A histidine on a loop of the target, an NlpC/P60 domain-containing protein, meets side chains from two helices of a 74-residue minibinder. Every structure and effect described here is a computed prediction, not a measurement.

Target sequence: MKWINKYLSCRYEDGARGPEMFDCWGLVREARHLHMGKRLLPSWGHVRNTDPREFTRAYRAEAVHMEVCQPEHGAIAAVMRGHICVHVALVVQAGGRLKILEINPSRGARCLPLSQWKRDHNTVIYYRDRE

Starting binder sequence: QLSEAEKEALKKEKYAEFLRERDEYLAAGGDPAMVEVFDAMGLAAAMETDSEQQVKMMSSMSAGMKELLAEARQ

Predicted structure:
């Protein structure tokens, strides 16, 4: 998957929606739309990862339009700490295995095996579009 | 290190705690939309195949609902 390489060179900026800087939502929003043919998620560009309650409200507003699923290509992985959504990432299938494409401030953009990524998080909920 | 039987018992205990606390939260005037977030966590936990991870998820659900209930009672 050569399009993943584009995102691995991108940098983190809270509130960013591309083309070279993204936050976690911005990366998921663009990549799943442009490269997986999924609907374009609302921008939420005014919402900041540094405001967990506001980020969680944005997450909740979108989750009502989605359904919980097992990890699959194109699914959104929501990382939870209690009722707070702290991060989102994108599930991709590459090289015959499921991986996580994500961007965060400490580690930048990464694509790593799902099984490896899951060990760092107590609660992950996977979502796909209804219908 | 917990046995499979001990993990199963702990999951049941945490889920029972969660259900009691969820009912109390709603009775205290809690937001039903918040309960939907925890219902989503429950579905995710049910789909999880690793028993150790299931215990962690159930424990996190119970702890999170407990915190939310405490906020509602303030």
């Amino acid at each position: 998957m050569k399009w993943i390489n584009k995102y691995l060179s991108c940098r983190y900026e809270d509130g960013a929606r591309g083309p070279e800087m993204f936050d976690c939502w911005g990366l998921v929003r663009e990549a799943r739309h442009l490269h997986m043919g999924k609907r374009l998620l609302p921008s939420w560009g005014h919402v900041r990862n540094t405001d967990p309650r506001e980020f969680t409200r944005a997450y909740r507003a979108e989750a009502v339009h989605m359904e919980v699923c097992q990890p699959e290509h194109g699914a959104i992985a929501a990382v939870m700490r209690g009722h707070i959504c702290v991060h989102v990432a994108l599930v991709v299938q590459a090289g015959g295995r499921l991986k996580i494409l994500e961007i965060n401030p400490s580690r930048g953009a990464r694509c790593l095996p799902l099984s490896q990524w899951k060990r760092d998080h107590n609660t992950v909920i996977y979502y796909r579009d209804r219908e | 290190q917990l046995s499979e039987a001990e993990k199963e018992a702990l999951k049941k205990e945490k889920y029972a705690e969660f259900l009691r606390e969820r009912d109390e939260y709603l009775a205290a005037g809690g937001d039903p939309a918040m309960v939907e977030v925890f219902d989503a966590m429950g579905l995710a936990a049910a789909m999880e195949t690793d028993s150790e991870q299931q215990v962690k998820m159930m424990s996190s659900m119970s702890a999170g609902m407990k915190e939310l209930l405490a906020e509602a009672r303030q």

All substitutions are in the binder. Each design is made from the running best, initially the starting binder, and compared with it.

Does p.Phe38Ile make the binder stickier to the target? Phe38, in helix 2, rests against target Gly82 and His83.

Result: No, it is predicted to be about equally sticky. Ile38 touches only His83, which suggests that an aromatic ring is not essential here. The running best keeps Phe38.

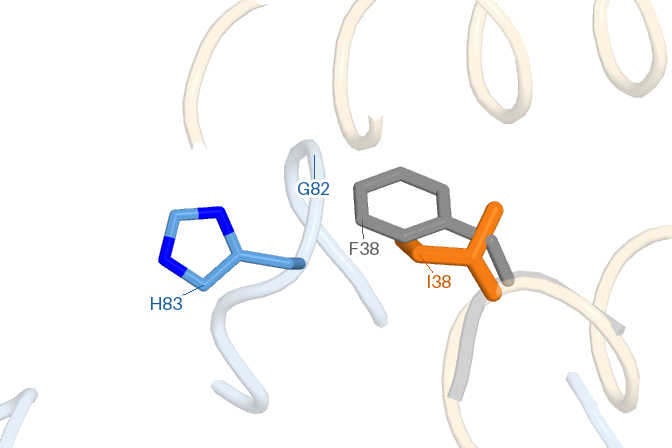
The p.Phe38Ile site, with the old side chain in gray, the new in orange, and target Gly82 and His83 in blue. Each close-up shows one of several predicted models, with close polar atoms joined by dashes; some don't hold up in repeat predictions, and the text doesn't count them.

Do p.Met47Gln and p.Leu68Asn render the binder less effective? Met47, in helix 2, lies across target Val68, Cys69 and Gln70, while Leu68, in helix 3, meets target His83.

Result: Yes, far less effective in the prediction, and both are discarded. The binder cannot be placed reliably, so its new contacts are unknown. Making two hydrophobic contact residues polar probably costs packing, though their shares cannot be separated.

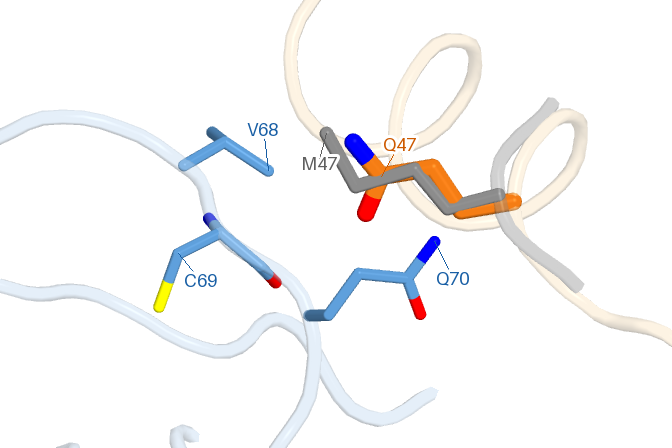
The p.Met47Gln site with target Val68, Cys69 and Gln70.

How is binding affected by p.Met34Ile? Met34, in helix 2, touches target Arg60 and His83.

Result: Positively, as modelled, and this becomes the running best. Ile34 keeps only the His83 contact, and binder Phe38 leaves target Gly82. These losses do not explain the gain; perhaps the less flexible isoleucine costs less to hold in place.

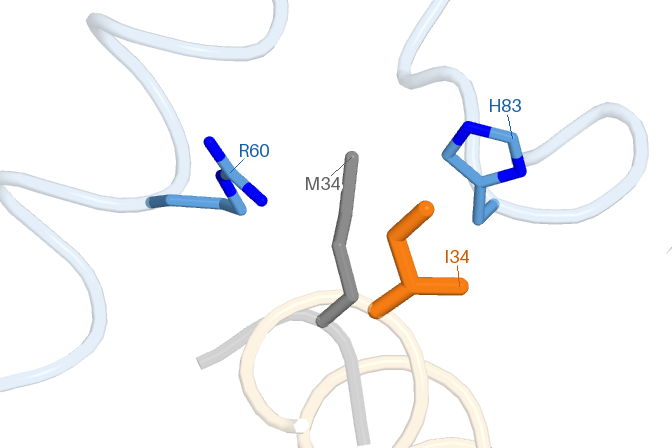
The p.Met34Ile site with target Arg60 and His83.

Do p.Gln53Arg and p.Ser60Asn, both in helix 3, strengthen binding? Gln53 hydrogen-bonds to the backbone of target His121 and Asn122, and Ser60 grazes target Asn122 and Thr123.

Result: No, predicted binding gets much weaker, and the pair is dropped. Binder Arg53 bonds to the backbone of target Lys118 and His121 and lies against Lys118, while Asn60 bonds to Thr123. The neighboring positive charges may be a cost in this setting, but neither substitution is tested alone.

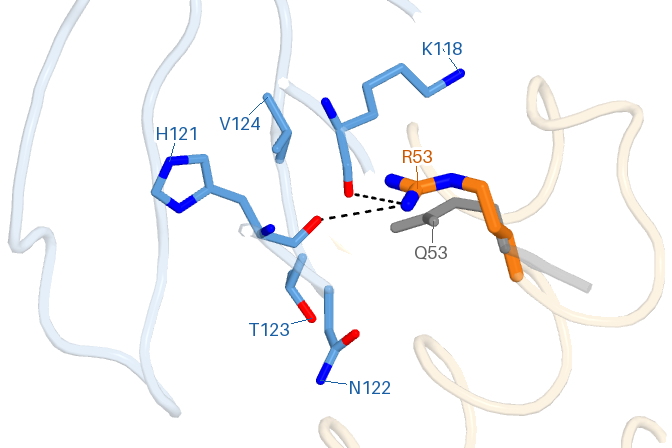
The p.Gln53Arg site with target Lys118, His121 and Asn122.

Do p.Met47Lys and p.Met57Ala weaken or strengthen binding? Met47 covers target Val68, Cys69 and Gln70, its backbone now hydrogen-bonded to Gln70. Met57, in helix 3, leans on target Thr123.

Result: They greatly weaken computed binding, so both methionines stay. Lys47 keeps the same neighbors without the hydrogen bond, Ala57 only brushes target Asn122, and binder Gln53 loses its bond to that residue. A charge in a packed spot, the loss of bulk over Thr123, or both could be responsible.

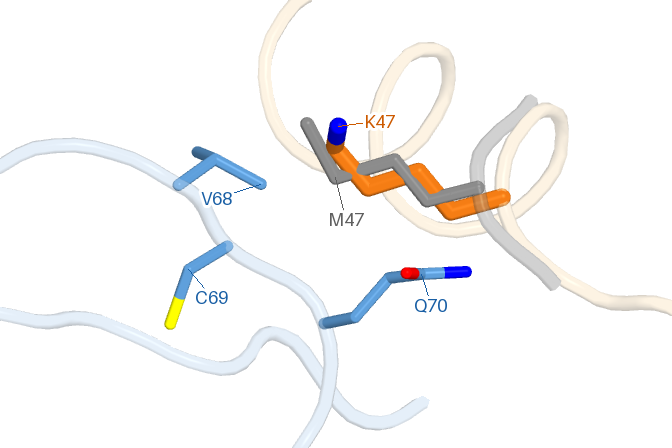
The p.Met47Lys site with target Val68, Cys69 and Gln70.

Do p.Val37Met and p.Met47Leu raise, lower or preserve binding? Val37, in helix 2, sits against target Tyr59, Arg60 and His83, and Met47 against target Val68, Cys69 and Gln70.

Result: They lower predicted binding and are not kept. Met37 additionally reaches target Thr56, and Leu47 retains the methionine's contacts. The contacts alone do not account for the decline, so side-chain shape may matter at one or both positions.

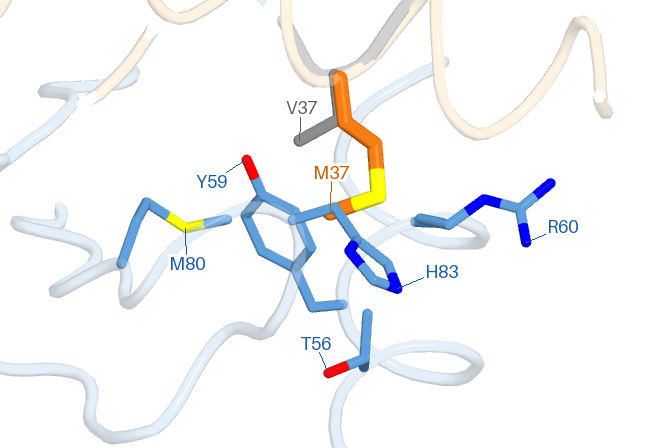
The p.Val37Met site with target Thr56, Tyr59, Arg60 and His83.

Do p.Ala33Phe and p.Glu48Gln make the binder stickier? Ala33, in helix 2, just reaches target Arg60, and Glu48, in a loop, forms a salt bridge with target Lys118.

Result: No, it is modelled as far less sticky, and the running best stands. Phe33 settles against Arg60, but neutral Gln48 hardly meets Lys118. Losing the charge pair is a plausible cause, although the bulky ring may also contribute.

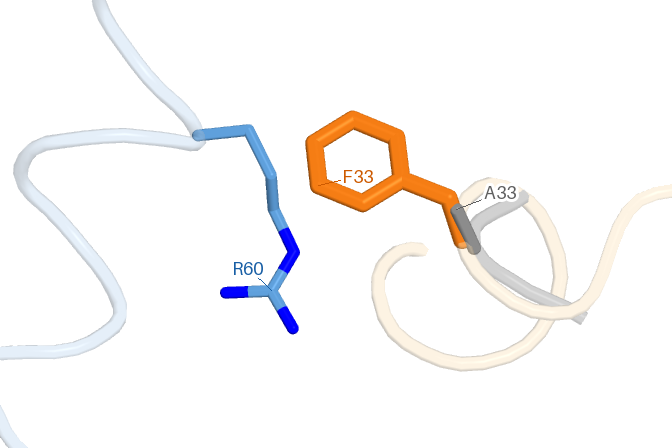
The p.Ala33Phe site with target Arg60.

Do p.Glu36Gln and p.Ser60Asp render the binder less effective? Glu36, in helix 2, has no lasting target contact, and Ser60 lightly touches target Asn122 and Thr123.

Result: No, it is predicted to be more effective, and both join the running best. Gln36 still has no steady partner, while Asp60 presses against Asn122 and hydrogen-bonds to Thr123. Binder Met41 also gains contact with target Gly82. A carboxylate accepts hydrogen bonds well, which may help here, but so might removing the charge at binder position 36.

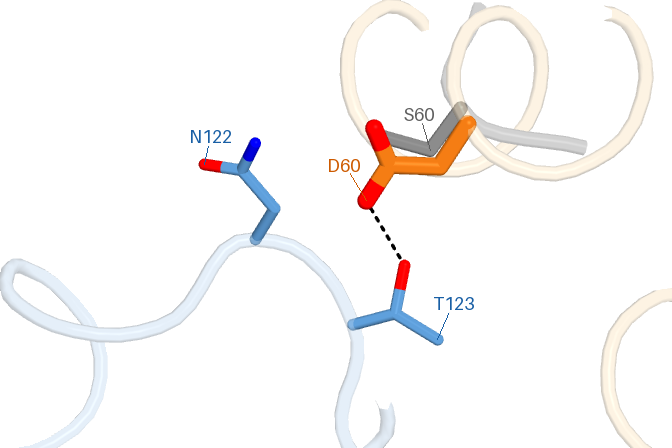
The p.Ser60Asp site with target Asn122 and Thr123.

How is binding affected by p.Asp23Glu, p.Phe38Met and p.Gln53Arg? Asp23, in helix 1, has no regular target partner. Phe38 touches target His83, and Gln53 bonds to the backbone of target His121 and Asn122.

Result: Positively, in the prediction, and all three are carried forward. Glu23 stays free of the target and Met38 keeps His83. Binder Arg53 again bonds to the backbone of target Lys118 and His121, close to the lysine's charge. Along helix 2, Gln36 now touches target Val64 and bonds to its backbone, Ile34 moves from His83 to target Arg60, Val37 leaves His83, and Met41 leaves target Thr123. No single substitution can take the credit, but the arginine is evidently acceptable in this company, which includes Asp60 in place of the earlier Asn60.

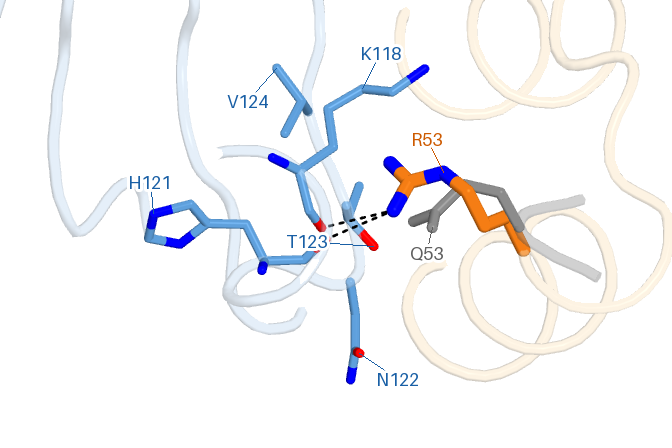
The p.Gln53Arg site with target Lys118, His121 and Asn122.

Do p.Ala9Arg and p.Glu21Leu strengthen binding? Both original residues lie in helix 1, without persistent target contacts.

Result: No, computed binding gets weaker, and the design is set aside. Neither new side chain engages the target. Binder Met41 regains target Thr123, and the salt bridge from binder Glu48 to target Lys118, absent in the running best, returns. The contacts leave the decline unexplained.

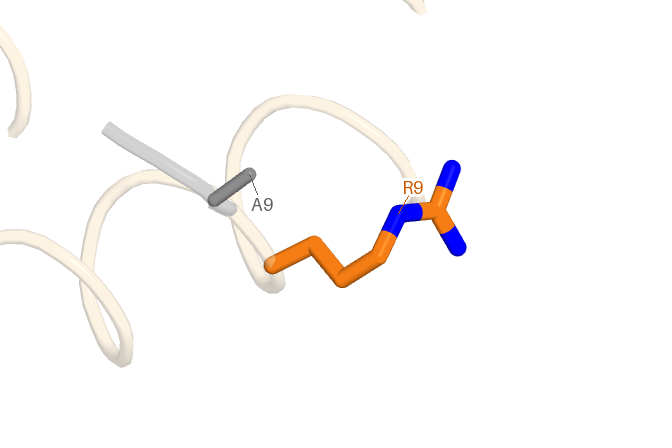
The p.Ala9Arg site, with no target residue near enough to draw.

Do p.Met47Asn and p.Asp60Asn weaken or strengthen binding? Met47 spans target Val68, Cys69 and Gln70. Asp60 now lies against target Arg81 and hydrogen-bonds to target Thr123 and the Gly82 backbone.

Result: They weaken modelled binding, and neither is retained. Asn47 reaches only Gln70. Asn60 keeps the aspartate's contacts and adds a bond to the backbone of target Met80, while binder Met41 loses Gly82. Reduced hydrophobic coverage, or the loss of negative charge beside Arg81, may outweigh the added bond.

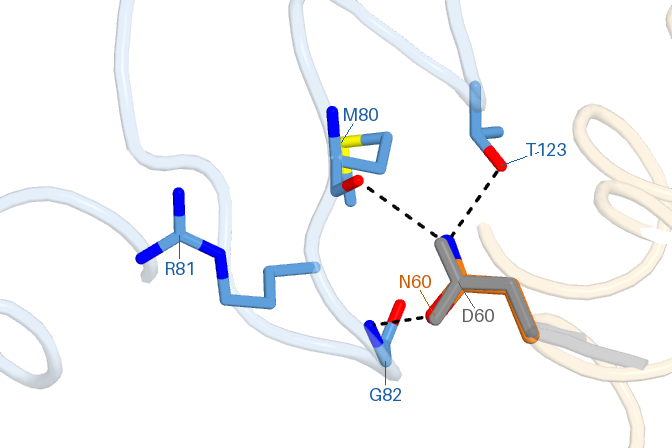
The p.Asp60Asn site with target Met80, Arg81, Gly82 and Thr123.

Does p.Gly64Asp raise, lower or preserve binding? Gly64, in helix 3, skims target Gly82 and His83.

Result: It sharply lowers predicted binding, so glycine stays. Asp64 contacts Gly82 and hydrogen-bonds to the backbone and side chain of His83. However, binder Gln36 loses target Val64, and binder Asp60 comes away from target Arg81. A side chain here seems to make local contacts at the expense of the wider fit.

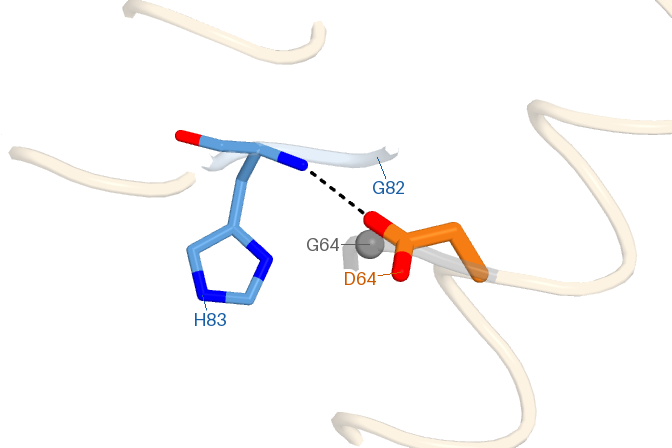
The p.Gly64Asp site with target Gly82 and His83.

Do p.Met57His and p.Glu67Gln make the binder stickier? In helix 3, Met57 rests on target Thr123 and Glu67 on target His83.

Result: No, it is expected to be much less sticky, and both are dropped. His57 still meets Thr123, but Gln67 has no stable contact. The binder shifts, separating its Gln36 from target Val64 and its Asp60 from target Arg81. A rigid, polar ring may replace flexible methionine poorly, though either substitution could drive the movement.

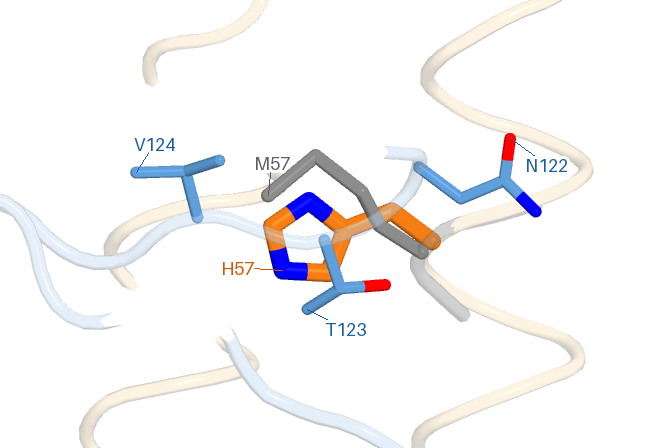
The p.Met57His site with target Asn122, Thr123 and Val124.

Does p.Glu21Leu alone render the binder less effective? Glu21, in helix 1, makes no consistent contact with the target.

Result: No, it is predicted to be about equally effective, and the running best is unchanged. Leu21 finds no partner, although binder Met41, Glu48 and Lys56 gain contacts with target Thr123, Lys118 and Asn122, respectively. The earlier decline with p.Ala9Arg therefore probably comes from that arginine or from the combination.

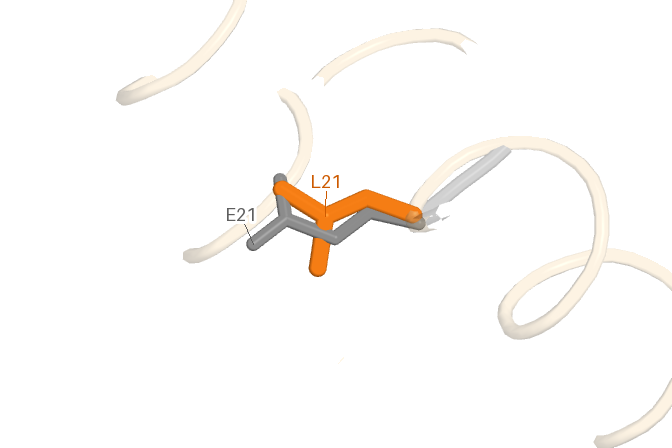
The p.Glu21Leu site, with no target residue near enough to draw.

How is binding affected by p.Asp60Ser and p.Gly64Phe? Asp60 engages target Arg81, Gly82 and Thr123, while Gly64 scarcely meets target Gly82 and His83.

Result: Negatively, as computed, and neither is kept. Ser60 only grazes Thr123, and Phe64 lies on Gly82. In helix 2, Ala33 replaces Ile34 against target Arg60, Ile34 and Val37 meet His83, and Gln36 loses target Val64. Both the lost hydrogen bonds and the added bulk are plausible causes.

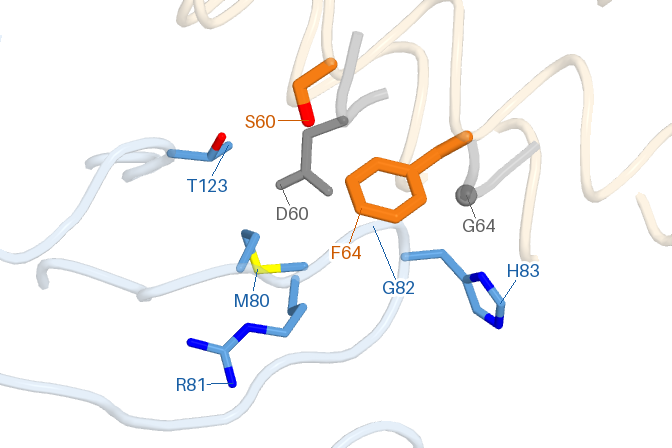
The p.Asp60Ser and p.Gly64Phe sites with target Arg81, Gly82, His83 and Thr123.

Do p.Gly42Pro and p.Ser62Ala strengthen binding? Neither Gly42, in helix 2, nor Ser62, in helix 3, holds a contact with the target.

Result: Yes, they strengthen predicted binding, and both enter the running best. Neither new residue engages the target itself. Instead, binder Val37 gains target Ala63, binder Ala40 gains target Tyr127, and binder Glu48 pairs with target Lys118 again. Binder Met41 leaves target Met80, Gly82 and Ile125. Proline restricts the backbone and alanine favors helices, so the pair may work by adjusting how the helices sit.

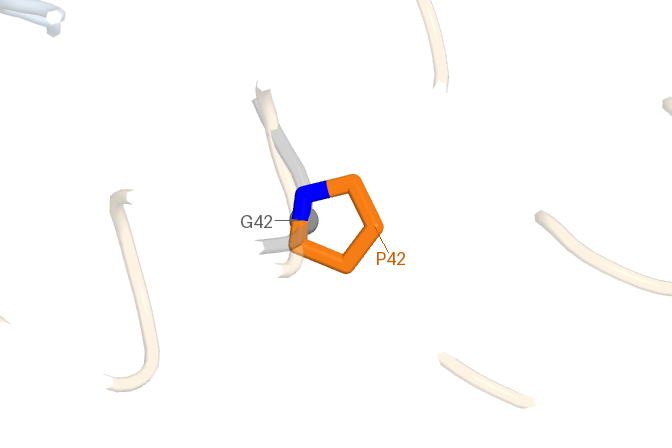
The p.Gly42Pro site, with no target residue near enough to draw.

Do p.Lys7Met and p.Glu21Lys weaken or strengthen binding? Lys7 and Glu21 belong to helix 1 and lack steady target partners.

Result: Neither; modelled binding is about steady, and the running best stands. The new side chains also stay clear of the target, which probably explains why the charge changes matter little.

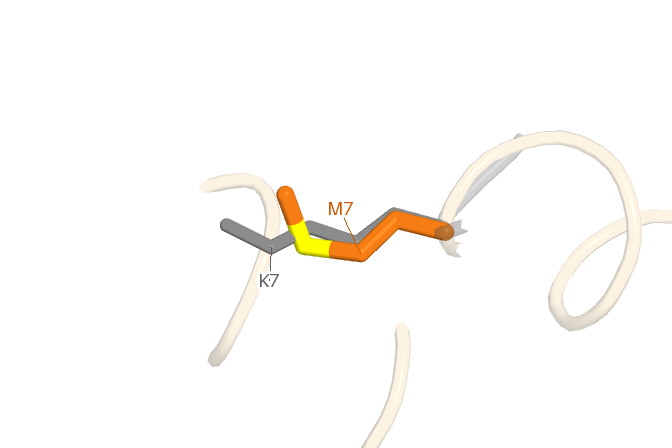
The p.Lys7Met site, with no target residue near enough to draw.

Does p.Gly64Tyr raise, lower or preserve binding? Gly64 still makes only glancing contact with target Gly82 and His83.

Result: It lowers predicted binding and is not adopted. Tyr64 lies against both residues and hydrogen-bonds to His83. Binder Ile34 moves from target Arg60 to His83, binder Ala33 meets Arg60, and binder Gln36 trades target Val64 for the Arg60 backbone. As with aspartate and phenylalanine, filling this space appears to disturb the seating of helix 2.

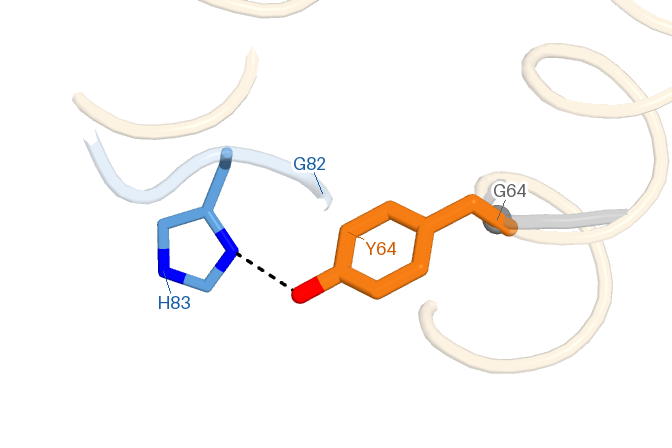
The p.Gly64Tyr site with target Gly82 and His83, the old binder overlaid on the new pose.

The best design overall carries p.Asp23Glu, p.Met34Ile, p.Glu36Gln, p.Phe38Met, p.Gly42Pro, p.Gln53Arg, p.Ser60Asp and p.Ser62Ala. It is predicted to bind far better than the starting binder, and its interface is modelled with confidence.

Final binder sequence: QLSEAEKEALKKEKYAEFLREREEYLAAGGDPAIVQVMDAMPLAAAMETDSERQVKMMSDMAAGMKELLAEARQ

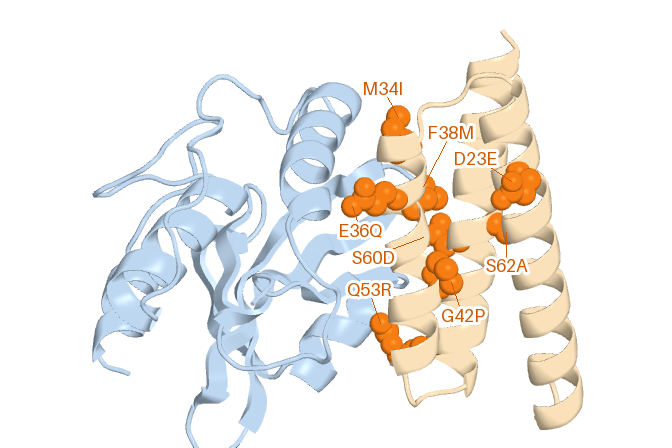
The final complex, with the target pale blue, the binder pale orange, and side chains that differ from the start as orange spheres.

Against this target, the predictions favor a largely hydrophobic face on helix 2. Binder Ile34 and Val37 supply compact, branched side chains near target Arg60, and either methionine or isoleucine appears able to replace Phe38 against target His83. Small Ala40 and Ala44 fit over target Ile125, while the longer Leu43 and Met47 cover target Val68. Binder Gln36 adds a hydrogen bond to the backbone of target Val64.

Beyond that helix, the favored design offers polar partners: Glu48 for target Lys118, Arg53 for the target backbone around His121, and Asp60 for target Arg81, Gly82 and Thr123. Binder Lys56 meets target Asn122, binder Glu67 and Leu68 rest on target His83, and binder Glu71 forms a salt bridge with the target's own Arg53.

The predictions most clearly favor keeping glycine at binder position 64, where every larger residue tried adds local contacts yet fares worse. They also favor keeping binder Met47, Glu48, Met57 and Asp60, although that evidence comes from paired substitutions. What they disfavor is trading hydrophobic packing for polar side chains, neutralizing acids beside the target's basic residues, and adding bulk that unsettles the rest of the interface.